A binder for this site on a bacterial DRTGG domain-containing protein has to cover leucines, prolines and a tyrosine while accommodating the acidic and basic side chains around them. Burying nonpolar surface is generally favorable, but stripping water from a charge is costly unless it finds a partner.

Target sequence: MAVIGYLEGTPSIFLTQVSLDGFSTLPLGNGWDGHGKYIAHIGPQDNVCLVVGYLHKLLPTPESTLKPADLLFACRRHNIPVLVIAPKEGHAKARELLGEAASFVTLVSREDLYETAVRIARKCDER

Starting minibinder, 89 residues: SRILNQLKAELLKHGATFDVRDGAEFLRNIRGLVNMYKYFAALEGGPPSKNLKRLLREMAMFIIEDYYGDQLSKEQQEEIFDLDMNHYQ

In silico complex, binder last:
């Protein structure tokens, strides 16, 4: 059964939709917001096939200066797709702010989030 | 905090219902966005770039709509941003 990991603030409508589709959701912490397992500590035992979150939940703040690629270490190591929610008009700036992480995350607008997430999660179930 | 109180007051002026739990989650999300913006604006050294300011606005509008899109018109959502968050730009 595919598990969708999510960062605090991920749209509740999206989480409800994927739950109704039969996917489990797992709350992840980014070190300063949210509950659950710290995102850098997810592993194969968690059966996470996808991680979703708003752009700013993955970017540095004055309270947490960790680079996005370091925060997403486990996702990169275990080839877990990461969907980063940001407006289409902001994707170029988002890639700049994401730095190295831009090479392995997928930026999605809100209107594309559900279809993209389900497509990925269903492929994970086929494995 | 001052931004959280301003946002709450403006939402109430526009008739939004404010559940303590949902309101706290909304304000925490906005605070995180503002903190990210402050970090990158400080790195730029001068006035924040046009693209960074646009990103702040677009992300804020996404969050406002996610929590209050069924209660507030798009124009009311834009007014909230303009009154409470535009000074970061």
């Amino acid at each position: 059964m595919a598990v969708i990991g999510y960062l605090e603030g991920t749209p509740s409508i999206f989480l409800t939709q994927v739950s109704l589709d039969g996917f489990s959701t797992l709350p992840l912490g980014n070190g300063w917001d949210g509950h659950g397992k710290y995102i850098a500590h997810i592993g194969p035992q968690d059966n996470v096939c996808l991680v979703v979150g708003y752009l700013h939940k993955l970017l540095p703040t004055p309270e947490s200066t960790l680079k996005p690629a370091d925060l997403l270490f486990a996702c990169r190591r275990h080839n877990i797709p990461v969907l980063v929610i940001a407006p289409k008009e902001g994707h170029a700036k988002a890639r700049e702010l994401l730095g190295e992480a831009a090479s392995f995350v997928t930026l999605v607008s809100r209107e594309d989030l559900y279809e993209t997430a389900v497509r990925i999660a269903r492929k994970c179930d086929e494995r | 905090s001052r931004i959280l109180n301003q946002l709450k007051a403006e939402l109430l002026k526009h008739g939004a219902t404010f559940d303590v739990r949902d309101g706290a989650e909304f304000l925490r999300n906005i605070r995180g966005l503002v903190n990210m913006y402050k970090y990158f604006a400080a790195l730029e050294g001068g006035p924040p770039s046009k693209n960074l300011k646009r990103l702040l606005r677009e992300m804020a509008m996404f969050i406002i709509e996610d929590y209050y899109g069924d209660q507030l018109s798009k124009e009311q959502q834009e007014e909230i941003f303009d009154l409470d968050m535009n000074h970061y730009q």

All structures and binding effects described here are computed, not measured.

The binder starts with helix 2 lying along target H56 and the loop from L59 to P62, while helix 3 covers target Y54 and P87 and reaches target R110. Each variant is made from, and compared with, the baseline, meaning the best design so far. Residues belong to the binder unless marked as the target's.

Y67L greatly reduces predicted binding. Y67, on helix 3, only grazes target G9, and the leucine variant cannot be placed reliably on the target. So marginal a contact does not explain so large a loss. The starting design remains the baseline.

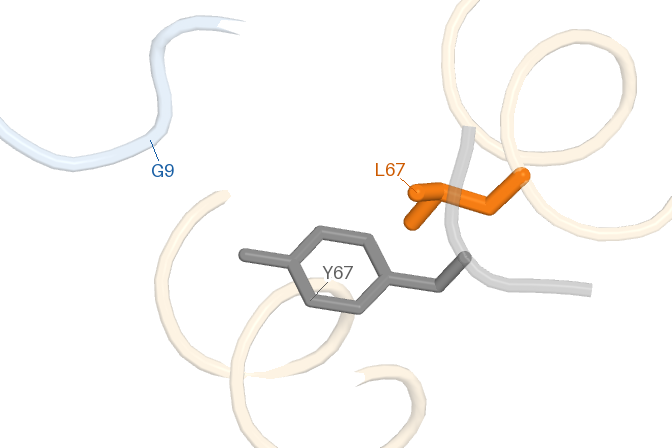
Y67L near target G9, with the old side chain in gray, the new one in orange and the target in blue. Only one of the repeated predictions is pictured each time, with dashes for its possible hydrogen bonds; only those that persist from model to model count as bonds in the text.

S49H+M59R is predicted to weaken binding sharply. S49 sits in a loop and just brushes target K93, whereas M59 on helix 3 rests against target Y54, L55, A86 and P87. A long, positive arginine may fit poorly there, but no dependable pose emerges and the swaps cannot be judged separately. Neither is kept.

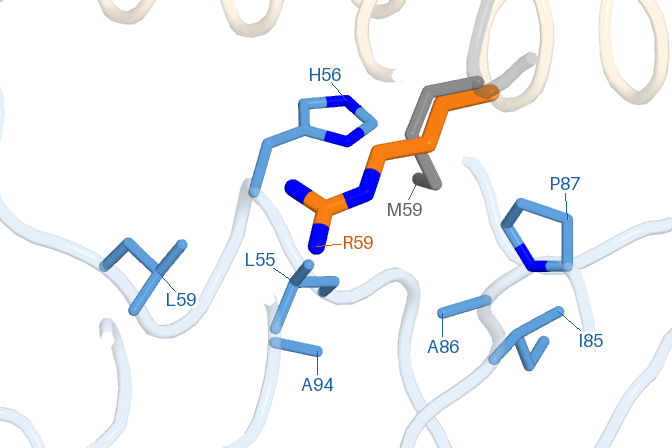
M59R overlaid on the earlier pose, near target L55, H56, A86 and P87.

With Y39L, predicted binding falls steeply. The tyrosine on helix 2 lies along target P60, T61 and P62, and aromatic rings often stack well on proline. Leucine probably cannot replace that broad face, although the variant's placement is too uncertain to show this. Y39 stays.

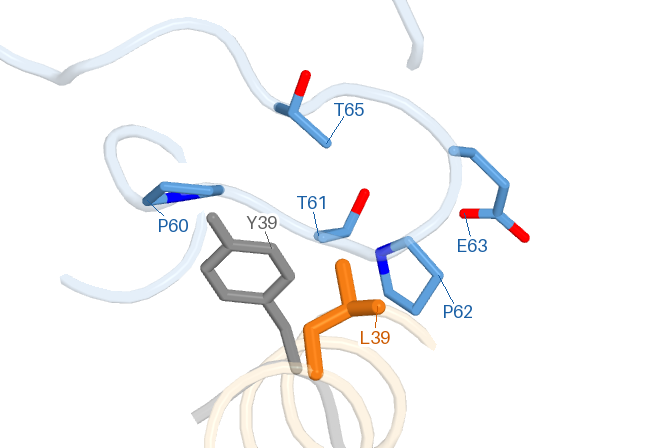
Y39L overlaid on the earlier pose, beside target P60, T61 and P62.

G32D+F62I improves predicted binding. On helix 2, glycine hardly reaches the target, whereas D32 contacts target W32 and forms a salt bridge with target K57, despite lying near the negative target E8. On helix 3, I62 keeps the packing against target Y54, P87 and R110 but gives up a backbone hydrogen bond to that arginine. R28 also loses its salt bridge to target D33, and N35 its hydrogen bond to target E63. The new charge pair plausibly outweighs these losses, though neither swap is tested alone. Both enter the baseline.

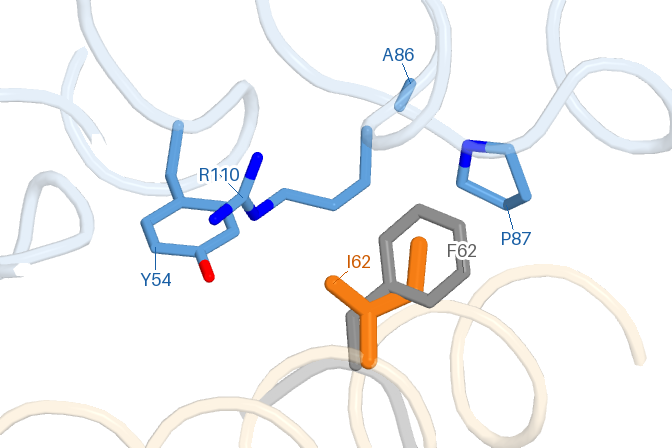
F62I with target Y54, A86, P87 and R110.

M36Q+Y39Q leaves predicted binding much reduced. Q36 still touches target H56 and L59, as methionine does, while Q39 keeps target P60 and T61 but loses target P62. Both glutamines add hydrogen bonds to the target backbone. These may not repay the cost of taking the amides out of water, and the pair is dropped.

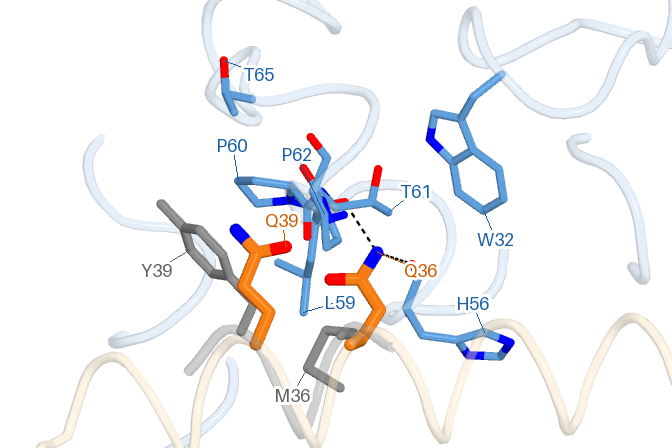
M36Q+Y39Q along target H56, L59, P60, T61 and P62.

N35F+D66W is expected to weaken binding. F35 on helix 2 meets target T61, just as asparagine does. W66 on helix 3 extends the packing from target P11 to target F14, R110 and L113, but sacrifices the aspartate's salt bridge to that arginine. The charge pair may be worth more than the added surface, although N35F could also be responsible. The baseline holds.

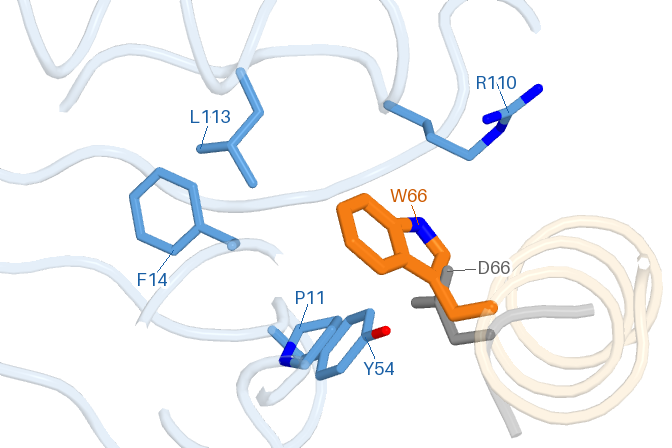
D66W among target P11, F14, R110 and L113.

M36Q alone causes a large drop in predicted binding. Glutamine retains the contacts with target H56 and L59 and hydrogen-bonds to the backbone of target L59 and P60, with small rearrangements elsewhere. This swap is therefore damaging without any change at position 39. The site seems to prefer methionine's flexible, nonpolar chain to an amide of similar length, so M36 stays.

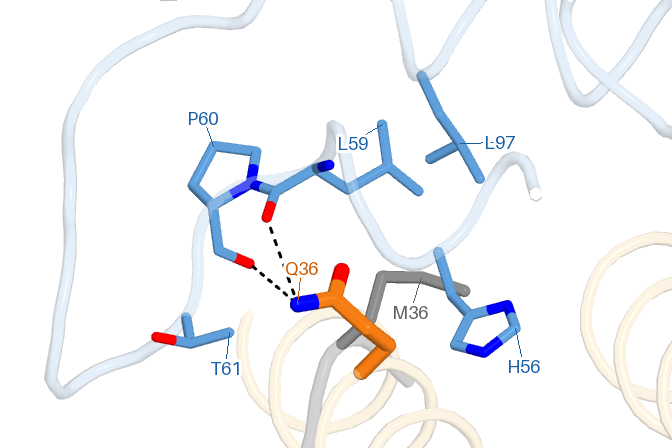
M36Q beside target H56, L59 and P60.

Y39Q by itself also reduces predicted binding, though less severely. Where tyrosine spans target P60, T61 and P62, glutamine touches only the threonine. Losing the prolines fits the idea that a ring suits this loop. Each half of the earlier glutamine pair is thus unfavorable on its own, and Y39 is retained.

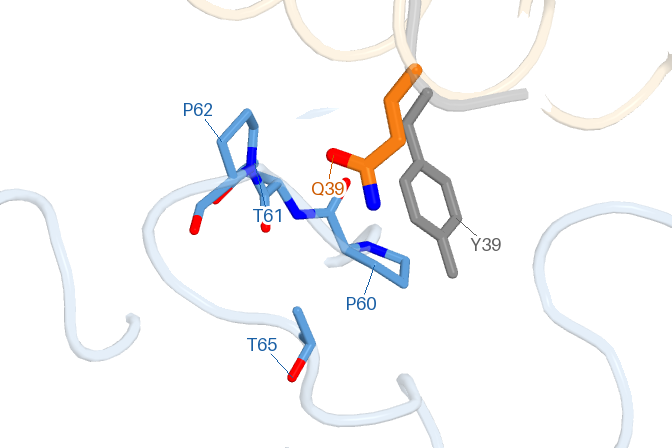
Y39Q beside target P60, T61 and P62.

For L55R+I63Y, predicted binding is far below the baseline. Both positions make nonpolar contacts from helix 3, binder L55 with target L55 and I63 with target Y54. Added charge at one or added bulk at the other could disturb that fit, but without a trustworthy pose the cause remains open. Both swaps are discarded.

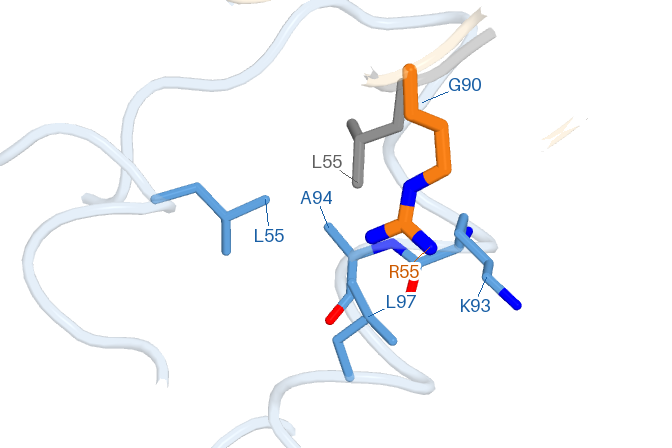
Binder L55R overlaid on the earlier pose, near target L55, G90, K93 and L97.

F40R is predicted to weaken binding. Phenylalanine on helix 2 covers a hydrophobic patch formed by target L59, P60 and L97, and arginine keeps only the last of these. Its charged tip is probably a poor match for leucine and proline, so F40 remains.

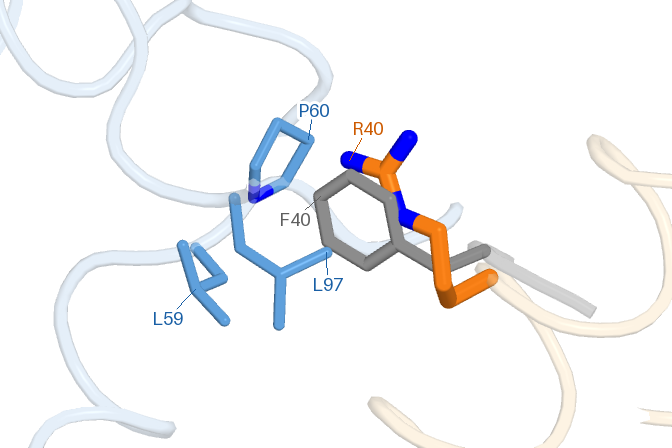
F40R facing target L59, P60 and L97.

N29H+Y39I reduces predicted binding drastically. The pair replaces both an asparagine that hydrogen-bonds to target H56 and the ring lying along target P60 to P62. No reliable complex is obtained. The earlier swaps at position 39 make isoleucine a reasonable suspect without clearing histidine, and neither is adopted.

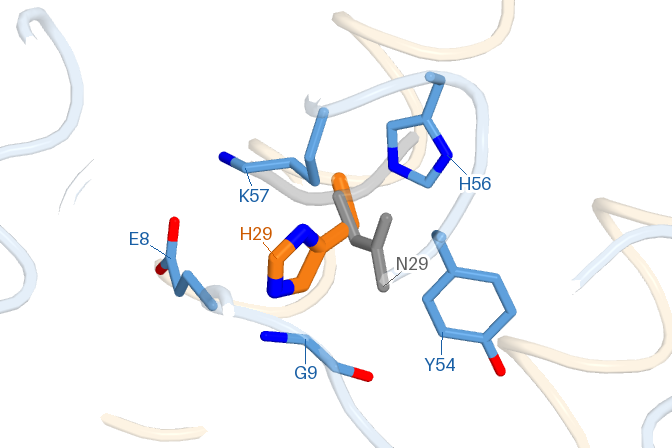
N29H near target G9, Y54, H56 and K57.

M59D is predicted to strengthen binding greatly. Methionine contacts target Y54, A86 and P87, whereas the shorter aspartate touches only the proline, and the binder shifts position. N29 gains a hydrogen bond to the backbone of target G9. D32 escapes the like charge of target E8, although E25 now approaches it, and contacts with target W32 and T61 are lost. The local packing does not explain the gain, which may come from how the whole binder settles. M59D joins the baseline.

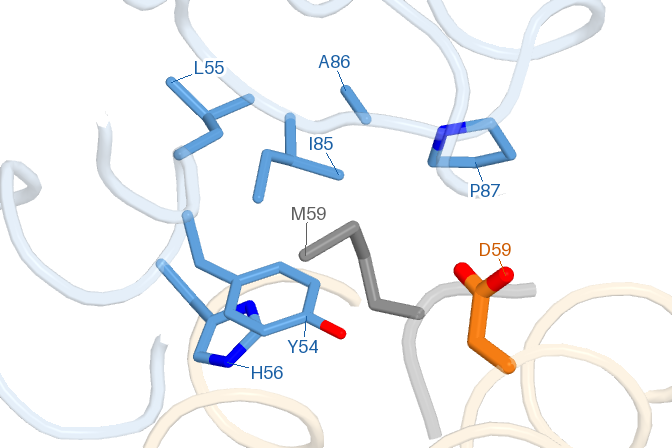
M59D with target Y54, L55, A86 and P87.

With E44Y, predicted binding is heavily reduced. E44 on helix 2 forms a salt bridge with target K93. Tyrosine still leans on that lysine and adds a hydrogen bond to target E96, but cannot pair with the charge. The L43 contact with target K93 and the D66 salt bridge to target R110 also disappear. Lost charge pairing is a likely cause, and E44 is kept.

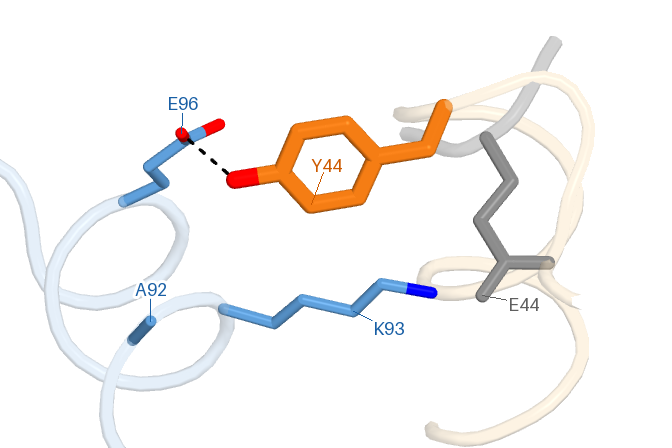
E44Y next to target A92, K93 and E96.

D59E sharply lowers predicted binding. Both acids touch target P87, and they differ by just a methylene group, so the contacts offer no explanation. Negative charge alone is apparently insufficient here, and aspartate's shorter reach may matter. D59 stays.

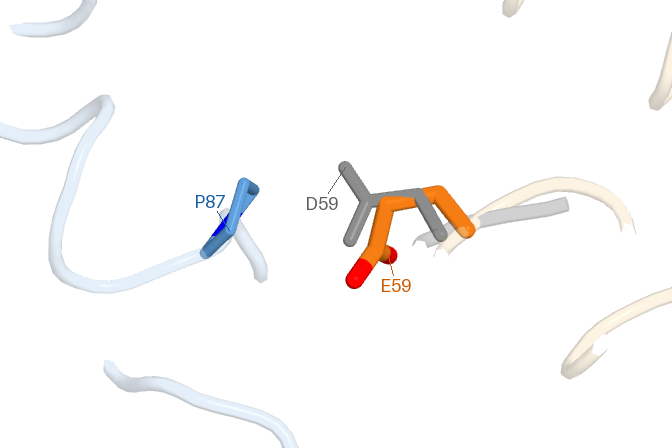
D59E beside target P87.

L33Y+Y67A is expected to weaken binding severely. L33 on helix 2 sits against target H56, while Y67 only skims target G9. The variant has no convincing placement. Tyrosine might crowd the histidine, but the earlier loss with Y67L means that removing Y67 could matter too. The pair is set aside.

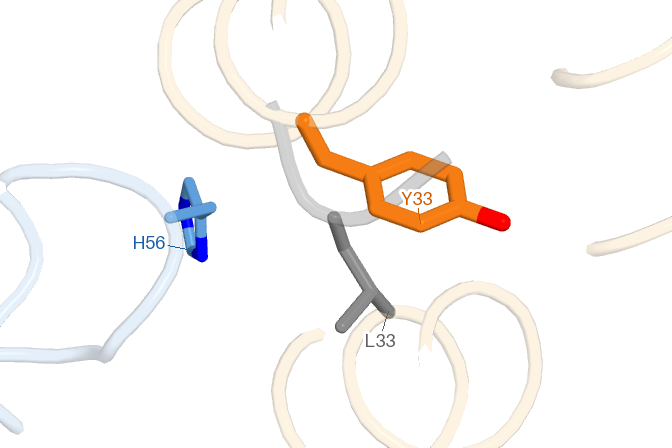
L33Y beside target H56.

E44K+L52A brings a large reduction in predicted binding. Lysine reverses the charge that pairs with target K93, and alanine trims a helix 3 leucine that scarcely reaches the same residue. A need for acid at position 44 would agree with E44Y, but the pose is uncertain and L52A may contribute. Neither carries forward.

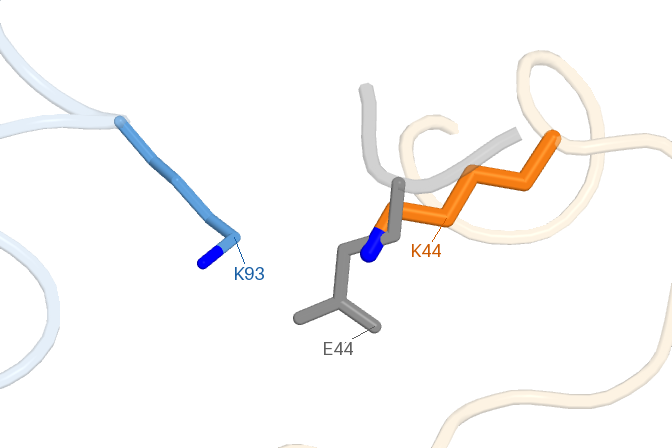
E44K overlaid on the earlier pose, next to target K93.

L55F makes predicted binding much weaker. In the current baseline, binder L55 lies against target E89. A larger, rigid ring may not fit there, though the variant cannot be positioned well enough to confirm a clash. Leucine is retained.

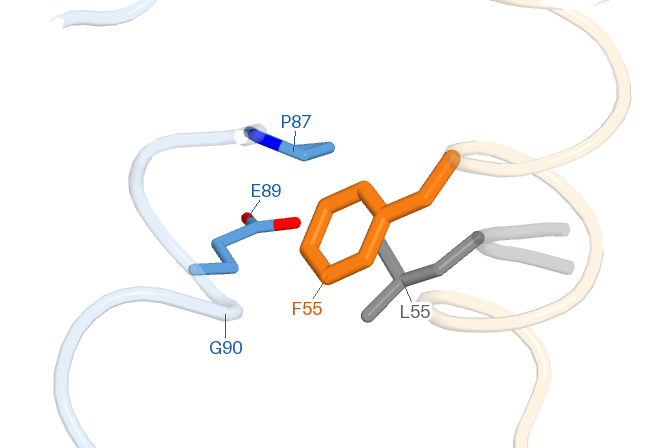
Binder L55F near target P87, E89 and G90.

N35S+R54H strongly reduces predicted binding. N35 makes only glancing contact with target P60 and T61, while R54 on helix 3 forms a salt bridge with target E89. Histidine is shorter and mostly neutral, so it would probably lose that pairing. With both swapped and no reliable pose, this remains a guess. The baseline stands.

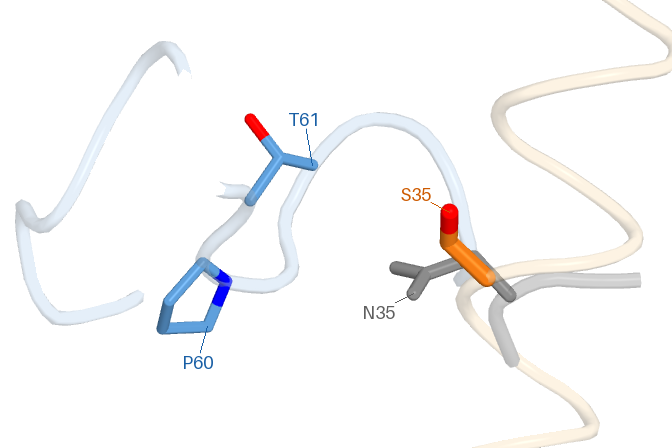
N35S beside target P60 and T61.

D32E is predicted to weaken binding by a wide margin. Glutamate preserves the salt bridge to target K57, hydrogen-bonds to target H56 and reaches target G9 and Y54. However, the binder shifts, bringing M36 against target Y54, A86 and P87 and breaking the N29 hydrogen bond to target G9. The longer acid may impose a less favorable seating despite its new contacts, so D32 stays.

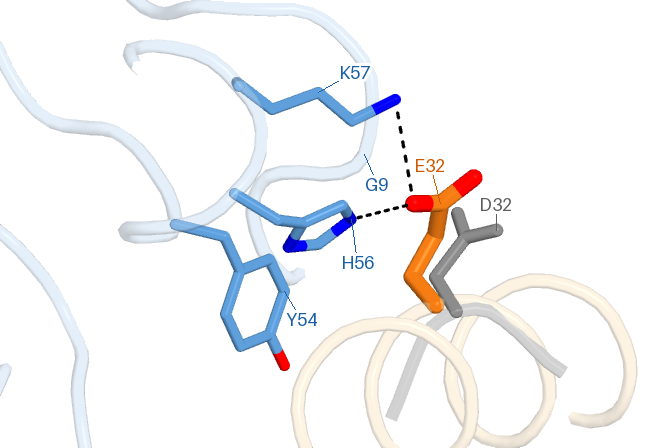
D32E with the old binder overlaid on the new pose, near target G9, Y54, H56 and K57.

The best design overall is G32D+M59D+F62I, which has a confidently modelled interface and greatly improved predicted binding relative to the start.

Final sequence: SRILNQLKAELLKHGATFDVRDGAEFLRNIRDLVNMYKYFAALEGGPPSKNLKRLLREDAMIIIEDYYGDQLSKEQQEEIFDLDMNHYQ

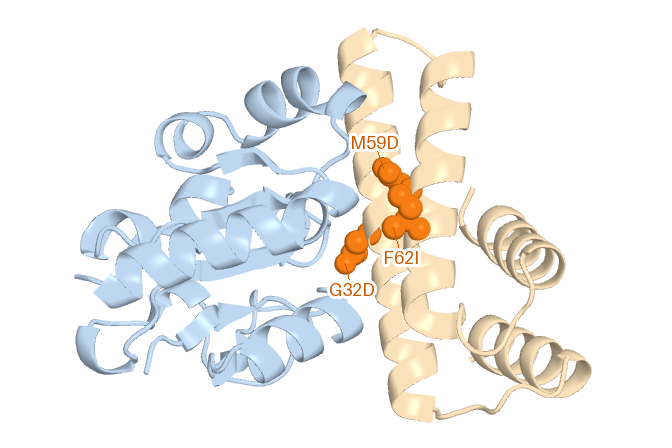
The final complex, with the target in pale blue, the binder in pale orange and the side chains from G32D+M59D+F62I as orange spheres.

The predictions favor a largely nonpolar face on helix 2. That means methionine at position 36 against target L55, H56 and L59, and aromatic rings at 39 and 40. In the final pose, both rings contact target L97, and Y39 also touches target L59 and hydrogen-bonds to the backbone of target P60. N29 and L33 engage target H56, though neither is tested alone.

Around that face, the favored design pairs R28 with target E8, D32 with target K57, E44 with target K93, R54 with target E89 and D66 with target R110. Length matters as well as charge, since aspartate fares far better than glutamate at both 32 and 59. Helix 3 does best with that short acid beside target P87 and leucine at 55, while the support for I62 comes only in combination with D32.

The predictions argue against glutamine at 36 or 39, leucine at 39, arginine at 40, phenylalanine at 55 and giving up the acid at 44. They also favor keeping Y67, however slight its contact looks. Extra hydrogen bonds or broader packing are no assurance of better predicted binding when they replace a well-matched nonpolar side chain or a salt bridge.